# Editing a minibinder against a thioredoxin-like ferredoxin

The target was a thioredoxin-like [2Fe-2S] ferredoxin from Bacillota.

Target sequence: MLTITVCVGSSCHLNGSYRVIEEFQRLIKEEGLENRVNLKAGFCLGNCTRAVTVKIGDEIVGPVSVESVSDLIASIKNGEFMEGKTR

Starting binder sequence: GPGLEVDPEAFEEFTKIVLEVGEEEGLDEVKDFVKELRRSRRAQAKLGRFYKEQDPDRIRKEMRDLAREARKLGMNPYEELARWIDSIILNQ

Backbone model:
Amino acid sequence: MLTITVCVGSSCHLNGSYRVIEEFQRLIKEEGLENRVNLKAGFCLGNCTRAVTVKIGDEIVGPVSVESVSDLIASIKNGEFMEGKTR
Amino acid sequence: GPGLEVDPEAFEEFTKIVLEVGEEEGLDEVKDFVKELRRSRRAQAKLGRFYKEQDPDRIRKEMRDLAREARKLGMNPYEELARWIDSIILNQ
């Protein structure tokens, strides 16, 4: 189970993290990934950016837009993110 | 089995922060919104979990900053706060 955490800090929210969460949910459902991915909200530990930040497994990714979510989903399907290990 | 485990104390602590920020920022609409949250087991479970996973002082700060920054941008601070809370609940 891979954890995706979308930052919901005030800056990320106002830059559209709500829409990024919705797009992740939509594609997780469409791609049948409900048993492989756990989507959650959280505060990122880095500085607030001017764009949405997302943590996928152990990796922090940003900027993330609604349009880039599909590329991230493709990478997840291909096993390109790790959680609990570094390889 | 129990799909949604509710921690009533954590949930109520979250709602206290919402009401505090709402009062500070003049957002009377949060009172009815909290009543809606109390009627949803999903909201109670998700918001209680979020409260336990995050620092309460950080939650308060981010809510306050959100309302103030939304206002600066010409957005409705209550609608943005409600949308923010909904995005936390939407994690399924």
């Amino acid at each position: 189970m891979l954890t995706i955490t979308v930052c919901v800090g005030s800056s990320c929210h106002l830059n559209g993290s709500y829409r990024v969460i919705e797009e992740f949910q939509r594609l997780i459902k469409e791609e049948g990934l409900e048993n492989r991915v756990n989507l959650k909200a959280g505060f990122c530990l880095g500085n607030c950016t001017r764009a949405v930040t997302v943590k996928i497994g152990d990796e922090i990714v940003g900027p993330v837009s609604v349009e880039s979510v599909s590329d991230l989903i493709a990478s997840i399907k291909n096993g390109e993110f790790m959680e609990g290990k570094t390889r | 089995g129990p799909g949604l485990e509710v921690d009533p104390e954590a949930f109520e602590e979250f709602t206290k922060i919402v009401l505090e920020v709402g009062e500070e920022e003049g957002l009377d609409e949060v009172k009815d919104f909290v009543k809606e949250l109390r009627r949803s087991r999903r909201a109670q479970a998700k918001l209680g979990r979020f409260y336990k996973e995050q620092d309460p002082d950080r939650i308060r700060k981010e809510m306050r900053d959100l309302a103030r920054e939304a206002r600066k941008l010409g957005m409705n601070p209550y609608e943005e706060l409600a949308r923010w809370i909904d995005s936390i609940i939407l994690n399924q």

Each binding outcome rests on the interface in a predicted structure, so both were computed, not measured.

## Trial 1: Arg83His + Trp84Gln

Per the model, Arg83His + Trp84Gln probably lowered affinity for the target. In the binder's fifth helix, Arg83 had rested against target His13 and Tyr18. Trp84 had covered target Val8, His13 and Phe43 while hydrogen bonding to the Val8 backbone.

The variant docked differently, with His83 against target Lys40 and Gln84 touching target Phe43 and hydrogen bonding to its backbone. Losing the large tryptophan ring may have unseated the helix, though either edit could have contributed. The starting design remained the parent sequence, the best so far and the basis for the next trial.

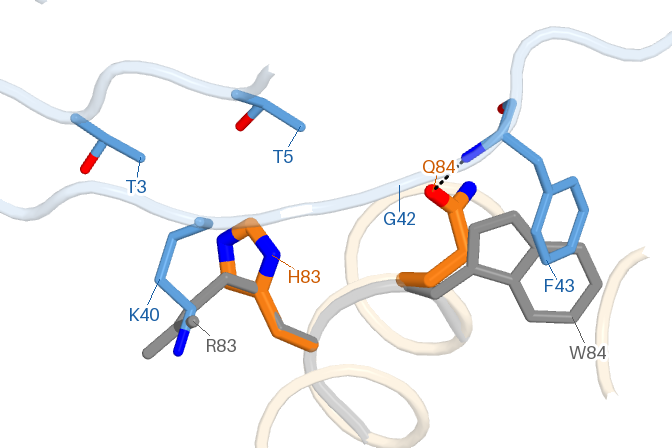
Arg83His + Trp84Gln near target Lys40, Gly42 and Phe43, with the old binder laid onto the new pose, old side chains in gray, new ones in orange and target residues in blue. Throughout, dashed lines are the polar contacts of just the one model drawn; the description keeps to bonds found in a majority of the models.

## Trial 2: Asp65His

Asp65His on the binder sent predicted binding far below that of the parent sequence. Asp65, in the fourth helix, had only grazed target Ser10, yet the variant could not be placed on the target with confidence. So light a contact did not explain so large a drop. The edit was discarded.

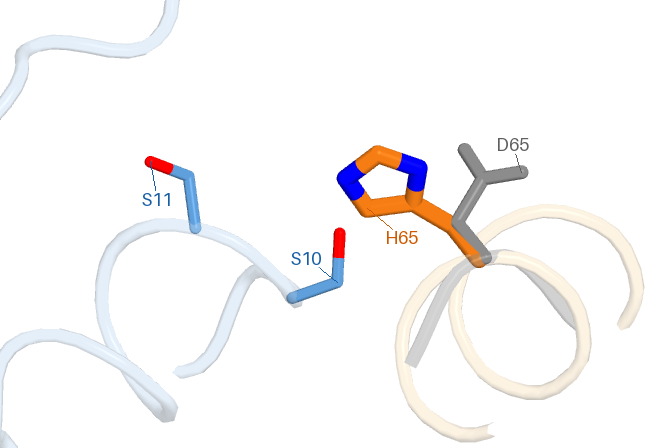
Asp65His beside target Ser10 and Ser11, with the variant laid onto the earlier pose.

## Trial 3: Leu66Ser

Were Leu66Ser adopted, the prediction ran, the target would be held more weakly. From the fourth helix, Leu66 had nestled against target His13 and Leu14, whereas serine merely brushed target Ser10 and His13.

A small polar side chain probably left this patch poorly covered. Binder Glu69 picked up a contact with target Leu14, apparently too little to compensate, and Leu66 stayed.

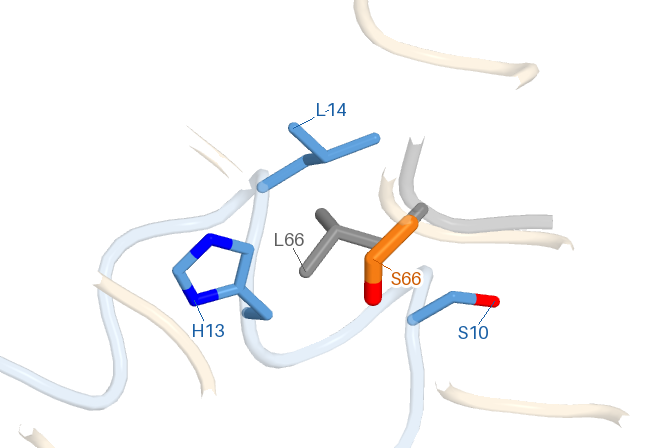
Leu66Ser with target Ser10, His13 and Leu14.

## Trial 4: Phe50Leu

With Phe50Leu, the modelled binder underperformed the parent sequence. Phe50, in the third helix, had fitted against target Val8, Ala41 and Phe43, and leucine kept only a faint touch on Ala41. Both side chains are hydrophobic, so the loss likely came from giving up the ring's reach and flat face. The edit was not kept.

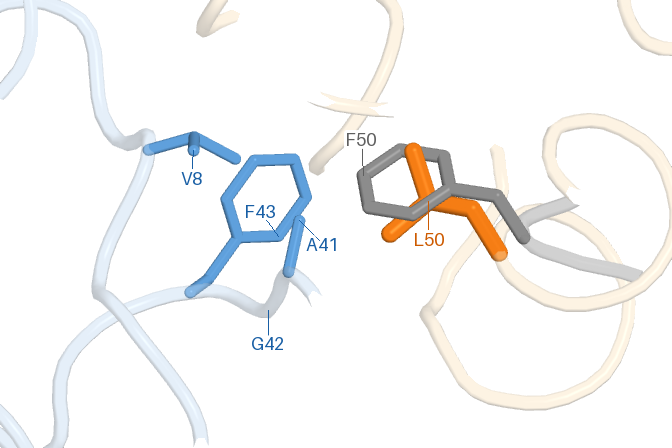
Phe50Leu with target Val8, Ala41, Gly42 and Phe43.

## Trial 5: Phe50Tyr

According to the model, Phe50Tyr probably lowered affinity by a wide margin. No reliable docking emerged, so there were no new contacts to inspect.

Tyrosine adds only a hydroxyl, but that group needs room and a hydrogen-bonding partner. The nonpolar patch formed by target Val8, Ala41 and Phe43 may have offered neither. The binder kept Phe50.

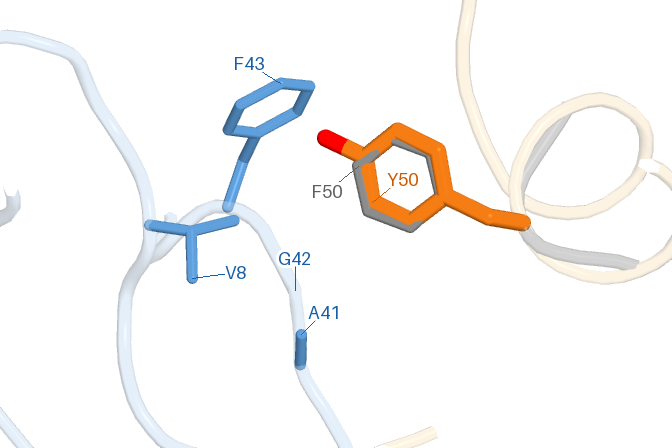
Phe50Tyr laid onto the earlier pose, near target Val8, Ala41 and Phe43.

## Trial 6: Met75Arg + Arg83Leu

Met75Arg + Arg83Leu on the binder raised predicted binding above that of the parent sequence. In a binder loop, Arg75 preserved methionine's contact with target Leu14 and added a hydrogen bond to its backbone. Leu83 took over arginine's place against target His13 and Tyr18, while binder Leu73 and Glu80 also came to rest on target Leu14.

Leucine may have suited the two rings better than a charged side chain, and fuller coverage of target Leu14 may have helped too. Neither edit could be credited alone, and both entered the parent sequence.

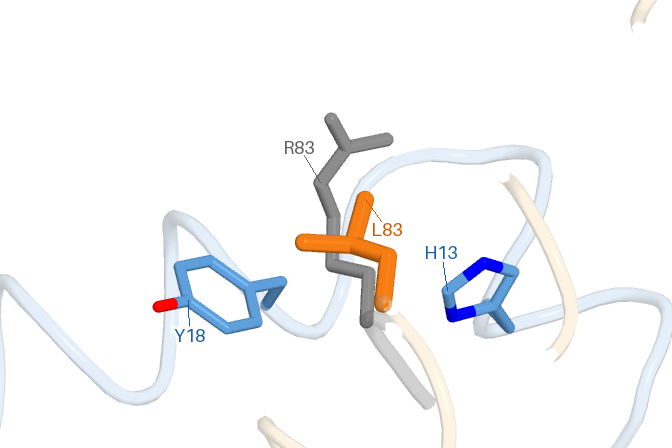
Arg83Leu with target His13 and Tyr18.

## Trial 7: Glu62Asp + Glu69Leu + Leu90Gly

Adopting Glu62Asp + Glu69Leu + Leu90Gly was predicted to leave the target held far more weakly. In the fourth helix, Glu62 had hydrogen bonded to the side chain and backbone of target Ser10 and leaned on target Phe43, while Glu69 had only skimmed target Leu14. In the fifth, Leu90 had lain across target Tyr18, Ile21, Glu22 and Gln25.

The variant had no dependable placement. Aspartate may have been too short for those hydrogen bonds, and glycine both removes a side chain and tends to loosen helices. The effects could not be separated, and all three edits were dropped.

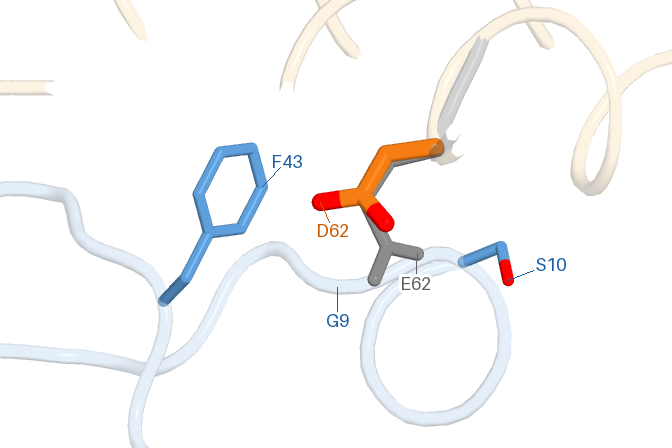
Glu62Asp laid onto the earlier pose, near target Gly9, Ser10 and Phe43.

## Trial 8: Leu83Phe

When Leu83Phe was assessed, the modelled binder fell far short of the parent sequence. Phenylalanine still met target His13 and Tyr18, and binder Gln92 gained a hydrogen bond to the backbone of target Ala41. However, binder Arg75 lost its packing against target Leu14, as did binder Leu90 against target Tyr18.

The bulkier ring may have kept its own contacts at the expense of others. Leu83 was retained.

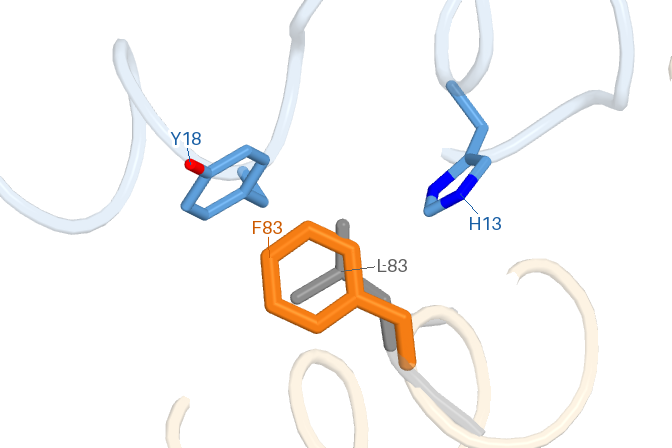
Leu83Phe with target His13 and Tyr18.

## Trial 9: Glu62Lys

Per the model, Glu62Lys probably cut affinity sharply. The variant could not be docked with any certainty. Glutamate can accept hydrogen bonds from both the hydroxyl and the backbone NH of target Ser10, whereas lysine's charged amine can only donate them. That mismatch was a plausible cause, and the binder kept Glu62.

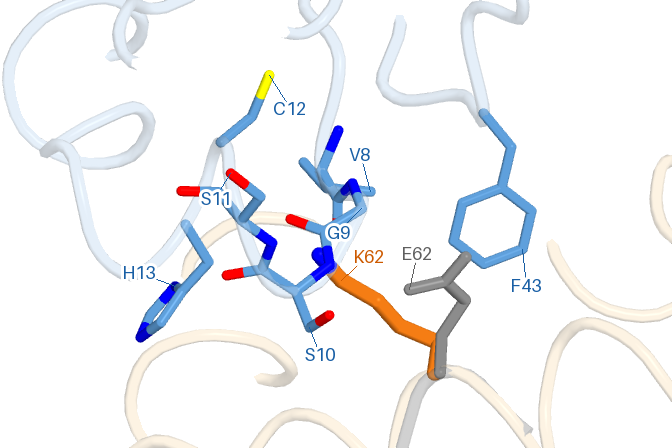
Glu62Lys laid onto the earlier pose, with target residues Val8 through His13 and Phe43.

## Trial 10: Trp84Met

With Trp84Met on the binder, computed binding went up relative to the parent sequence. Methionine lay against target Gly9 and His13, giving up tryptophan's contacts with target Val8 and Phe43, including the backbone hydrogen bond.

Elsewhere, binder Ile88 reached target Val8, binder Glu62 met target Gly9, and binder Arg58 hydrogen bonded to the backbone of target Cys44. A slimmer, flexible hydrophobic side chain may have let the surrounding residues settle closer. Met84 was carried forward.

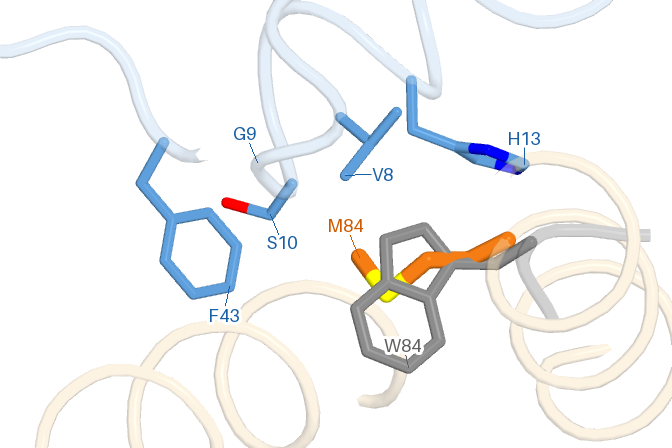
Trp84Met with target Val8, Gly9, His13 and Phe43.

## Trial 11: Met84His

Had Met84His been adopted, the expected hold on the target would have been much weaker. Histidine touched target Val8 and His13, restored the hydrogen bond to the Val8 backbone and formed another from its own backbone to His13.

Meanwhile, binder Leu73 left target Leu14, binder Ile88 left target Ala41, and a backbone hydrogen bond between binder Gln92 and target Leu39 disappeared. The new bonds probably failed to repay the cost of burying a polar ring and disturbing the wider fit. Met84 stayed.

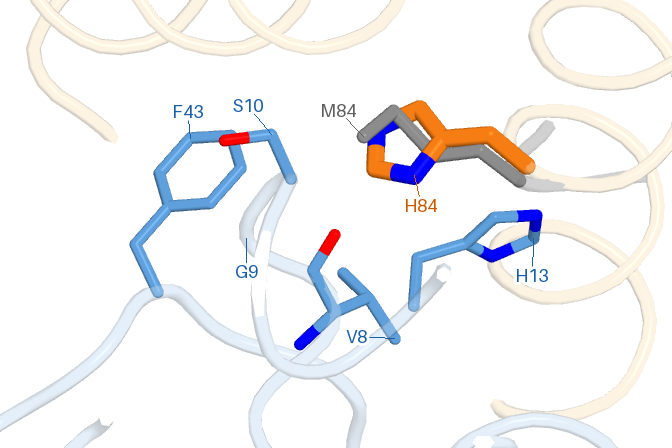
Met84His with target Val8, Gly9, His13 and Phe43.

## Trial 12: Arg58Met + Asp65Thr + Asn91Ala

Carrying Arg58Met + Asp65Thr + Asn91Ala, the modelled binder outperformed the parent sequence. In the fourth helix, Met58 stayed on target Phe43 but lost the bond to target Cys44, and Thr65 turned a glancing touch on target Ser10 into a steady contact. In the binder's closing loop, Ala91 still met target Ile21, Lys40 and Ala41, without asparagine's contact with Leu39 or its hydrogen bond to the Lys40 backbone.

Each edit reduced polarity, which may have made it easier to shed water from the interface. Their individual shares were unclear, and all three joined the parent sequence.

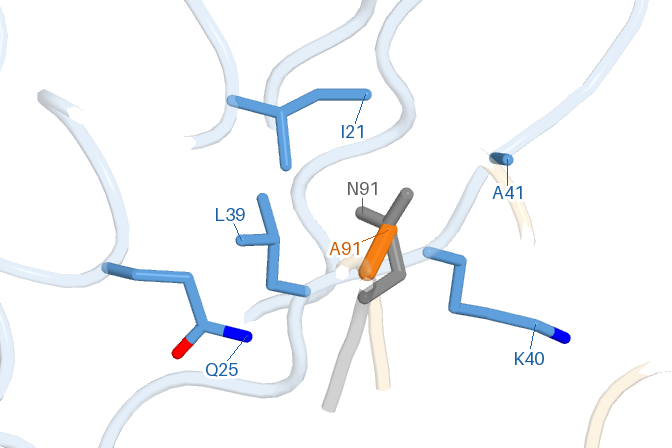
Asn91Ala with target Ile21, Leu39, Lys40 and Ala41.

## Trial 13: Thr65Asp + Leu83Ser + Leu90Lys

The model indicated that Thr65Asp + Leu83Ser + Leu90Lys probably reduced affinity. Asp65 scarcely reached target Ser10, and Ser83 only brushed target His13 and Tyr18. Lys90 kept leucine's contacts along the target helix from Tyr18 to Gln25, presumably using its long carbon chain.

The contacts pointed to thinner packing at binder positions 65 and 83, although a cost from lysine's charge could not be excluded. None of the edits was kept.

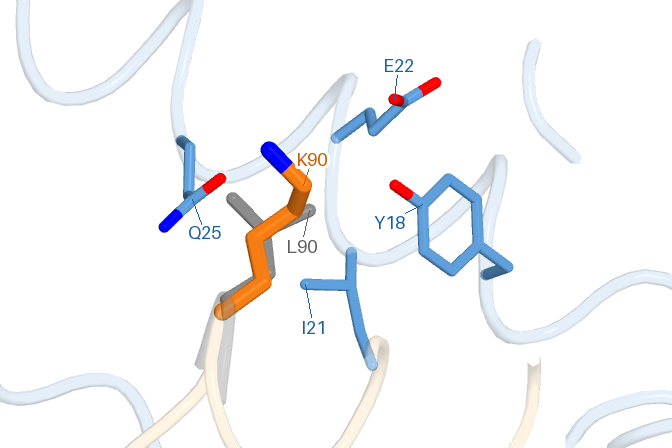
Leu90Lys with target Tyr18, Ile21, Glu22 and Gln25.

## Trial 14: Thr65His

Thr65His on the binder left predicted binding about level with the parent sequence. Histidine maintained the contact with target Ser10 and added a hydrogen bond to it, with no clear benefit, so Thr65 remained.

The same histidine had fared very poorly in the starting design in trial 2. Its effect therefore seemed to depend on the rest of the binder.

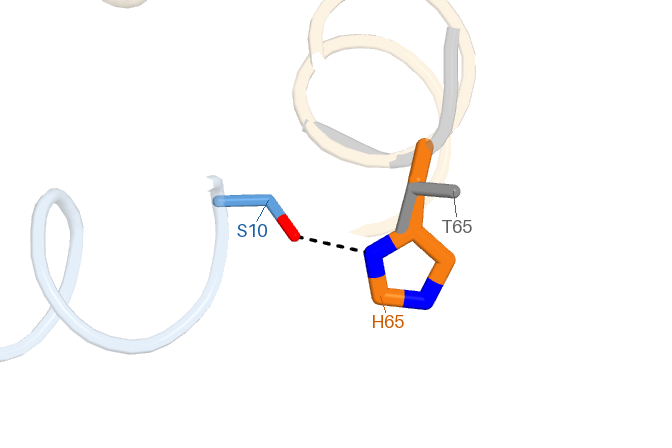
Thr65His beside target Ser10.

## Trial 15: Glu62Leu + Leu73Pro + Ser87Asn

Were Glu62Leu + Leu73Pro + Ser87Asn adopted, the predicted grip on the target would be far looser. Leu62 still touched target Phe43 but lost the hydrogen bonds to target Ser10, and Pro73, in the fourth helix, lost target Leu14. In the fifth helix, Ser87 had rested on target Tyr18; asparagine also reached target Val8 and Ile21 and hydrogen bonded to the target backbone at Leu14 and Tyr18.

Other contacts shifted too. Binder Leu66 and Arg75 engaged target Ser11 and binder Leu83 met target Leu14, but binder Phe50 left target Val8, and binder Thr65 and Leu66 left target Ser10. Losing the Ser10 bonds and putting proline in a helix were both plausible causes, though neither was isolated. The parent sequence was unchanged.

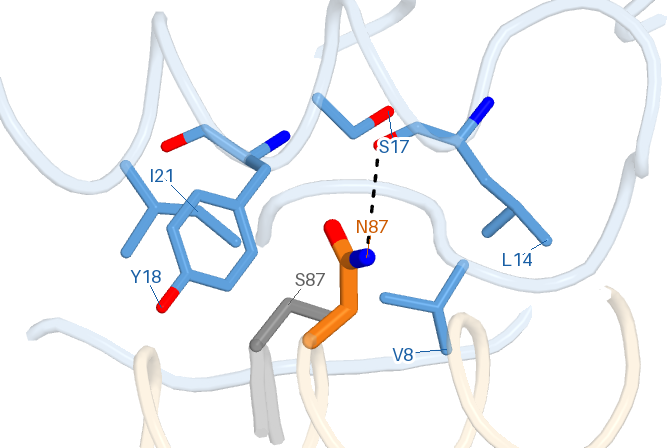
Ser87Asn with target Val8, Leu14, Tyr18 and Ile21.

## Trial 16: Ala91Tyr

Assessed with Ala91Tyr, the modelled binder greatly underperformed the parent sequence. Tyrosine stayed on target Lys40 and Ala41 but traded Ile21 for Leu39, and binder Arg75 lost its packing against target Leu14. The large ring may have nudged the binder out of place, although these modest changes did not fully explain the drop. Ala91 was kept.

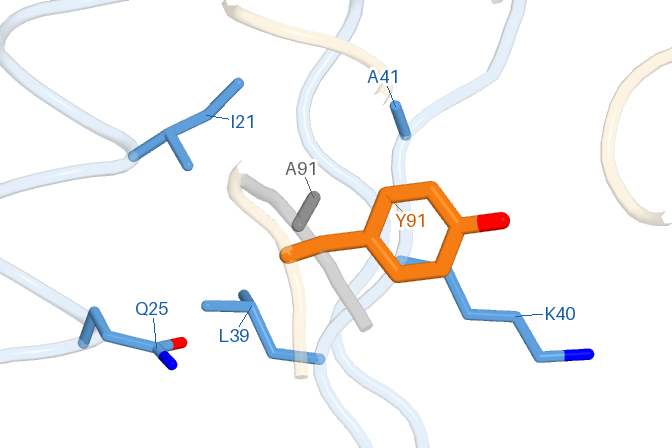
Ala91Tyr with target Ile21, Leu39, Lys40 and Ala41.

## Trial 17: Lys61Arg + Ala67Val

Per the model, Lys61Arg + Ala67Val probably made little difference to affinity. Both positions lay in the binder's fourth helix, and neither made a consistent target contact before or after. That fitted a neutral result for two fairly conservative edits, and they were not carried forward.

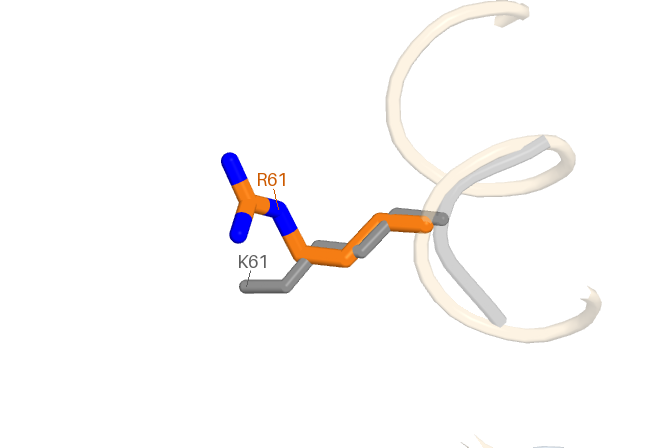
Lys61Arg, with no target residue close enough to be drawn.

## The resulting design

The best design came from trial 12 and was predicted to bind far better than the start. It carried Arg58Met + Asp65Thr + Met75Arg + Arg83Leu + Trp84Met + Asn91Ala, and its interface was modelled with confidence.

Final binder sequence: GPGLEVDPEAFEEFTKIVLEVGEEEGLDEVKDFVKELRRSRRAQAKLGRFYKEQDPDMIRKEMRTLAREARKLGRNPYEELALMIDSIILAQ

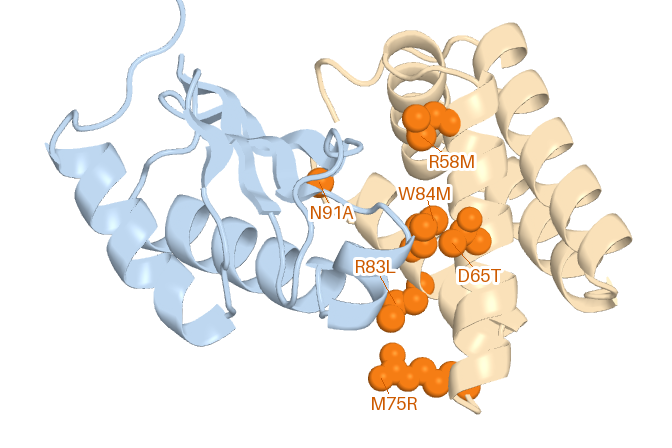
The whole final complex, with the target in pale blue, the binder in pale orange and side chains that differ from the start as orange spheres.

## What this target wants from a binder

The predictions favored a snug, largely hydrophobic surface around a polar anchor, binder Glu62 hydrogen bonded to target Ser10. Every variant that replaced this glutamate fared far worse, though only lysine was tried alone. The binder also did best with Phe50 against target Val8, Ala41 and Phe43, and with Leu66 over target His13 and Leu14.

In the binder's fifth helix, the predictions favored medium-sized nonpolar side chains: Met84 against target Gly9 and His13, and Leu83 against target His13 and Tyr18. Binder Leu90 extended this surface to target Gln25 but was never edited alone, and binder Met58, Thr65, Arg75 and the small Ala91 arrived in favorable combinations. A salt bridge from binder Glu53 to target Lys40 and hydrogen bonds from binder Glu80 to target His13 were present but untested.

The predictions argued against leucine or tyrosine at binder position 50, serine at 66, phenylalanine at 83, histidine at 84 and tyrosine at 91. They also gave little reason to chase extra hydrogen bonds at the expense of fit, generally favoring side chains that covered their own patch and left the surrounding packing intact.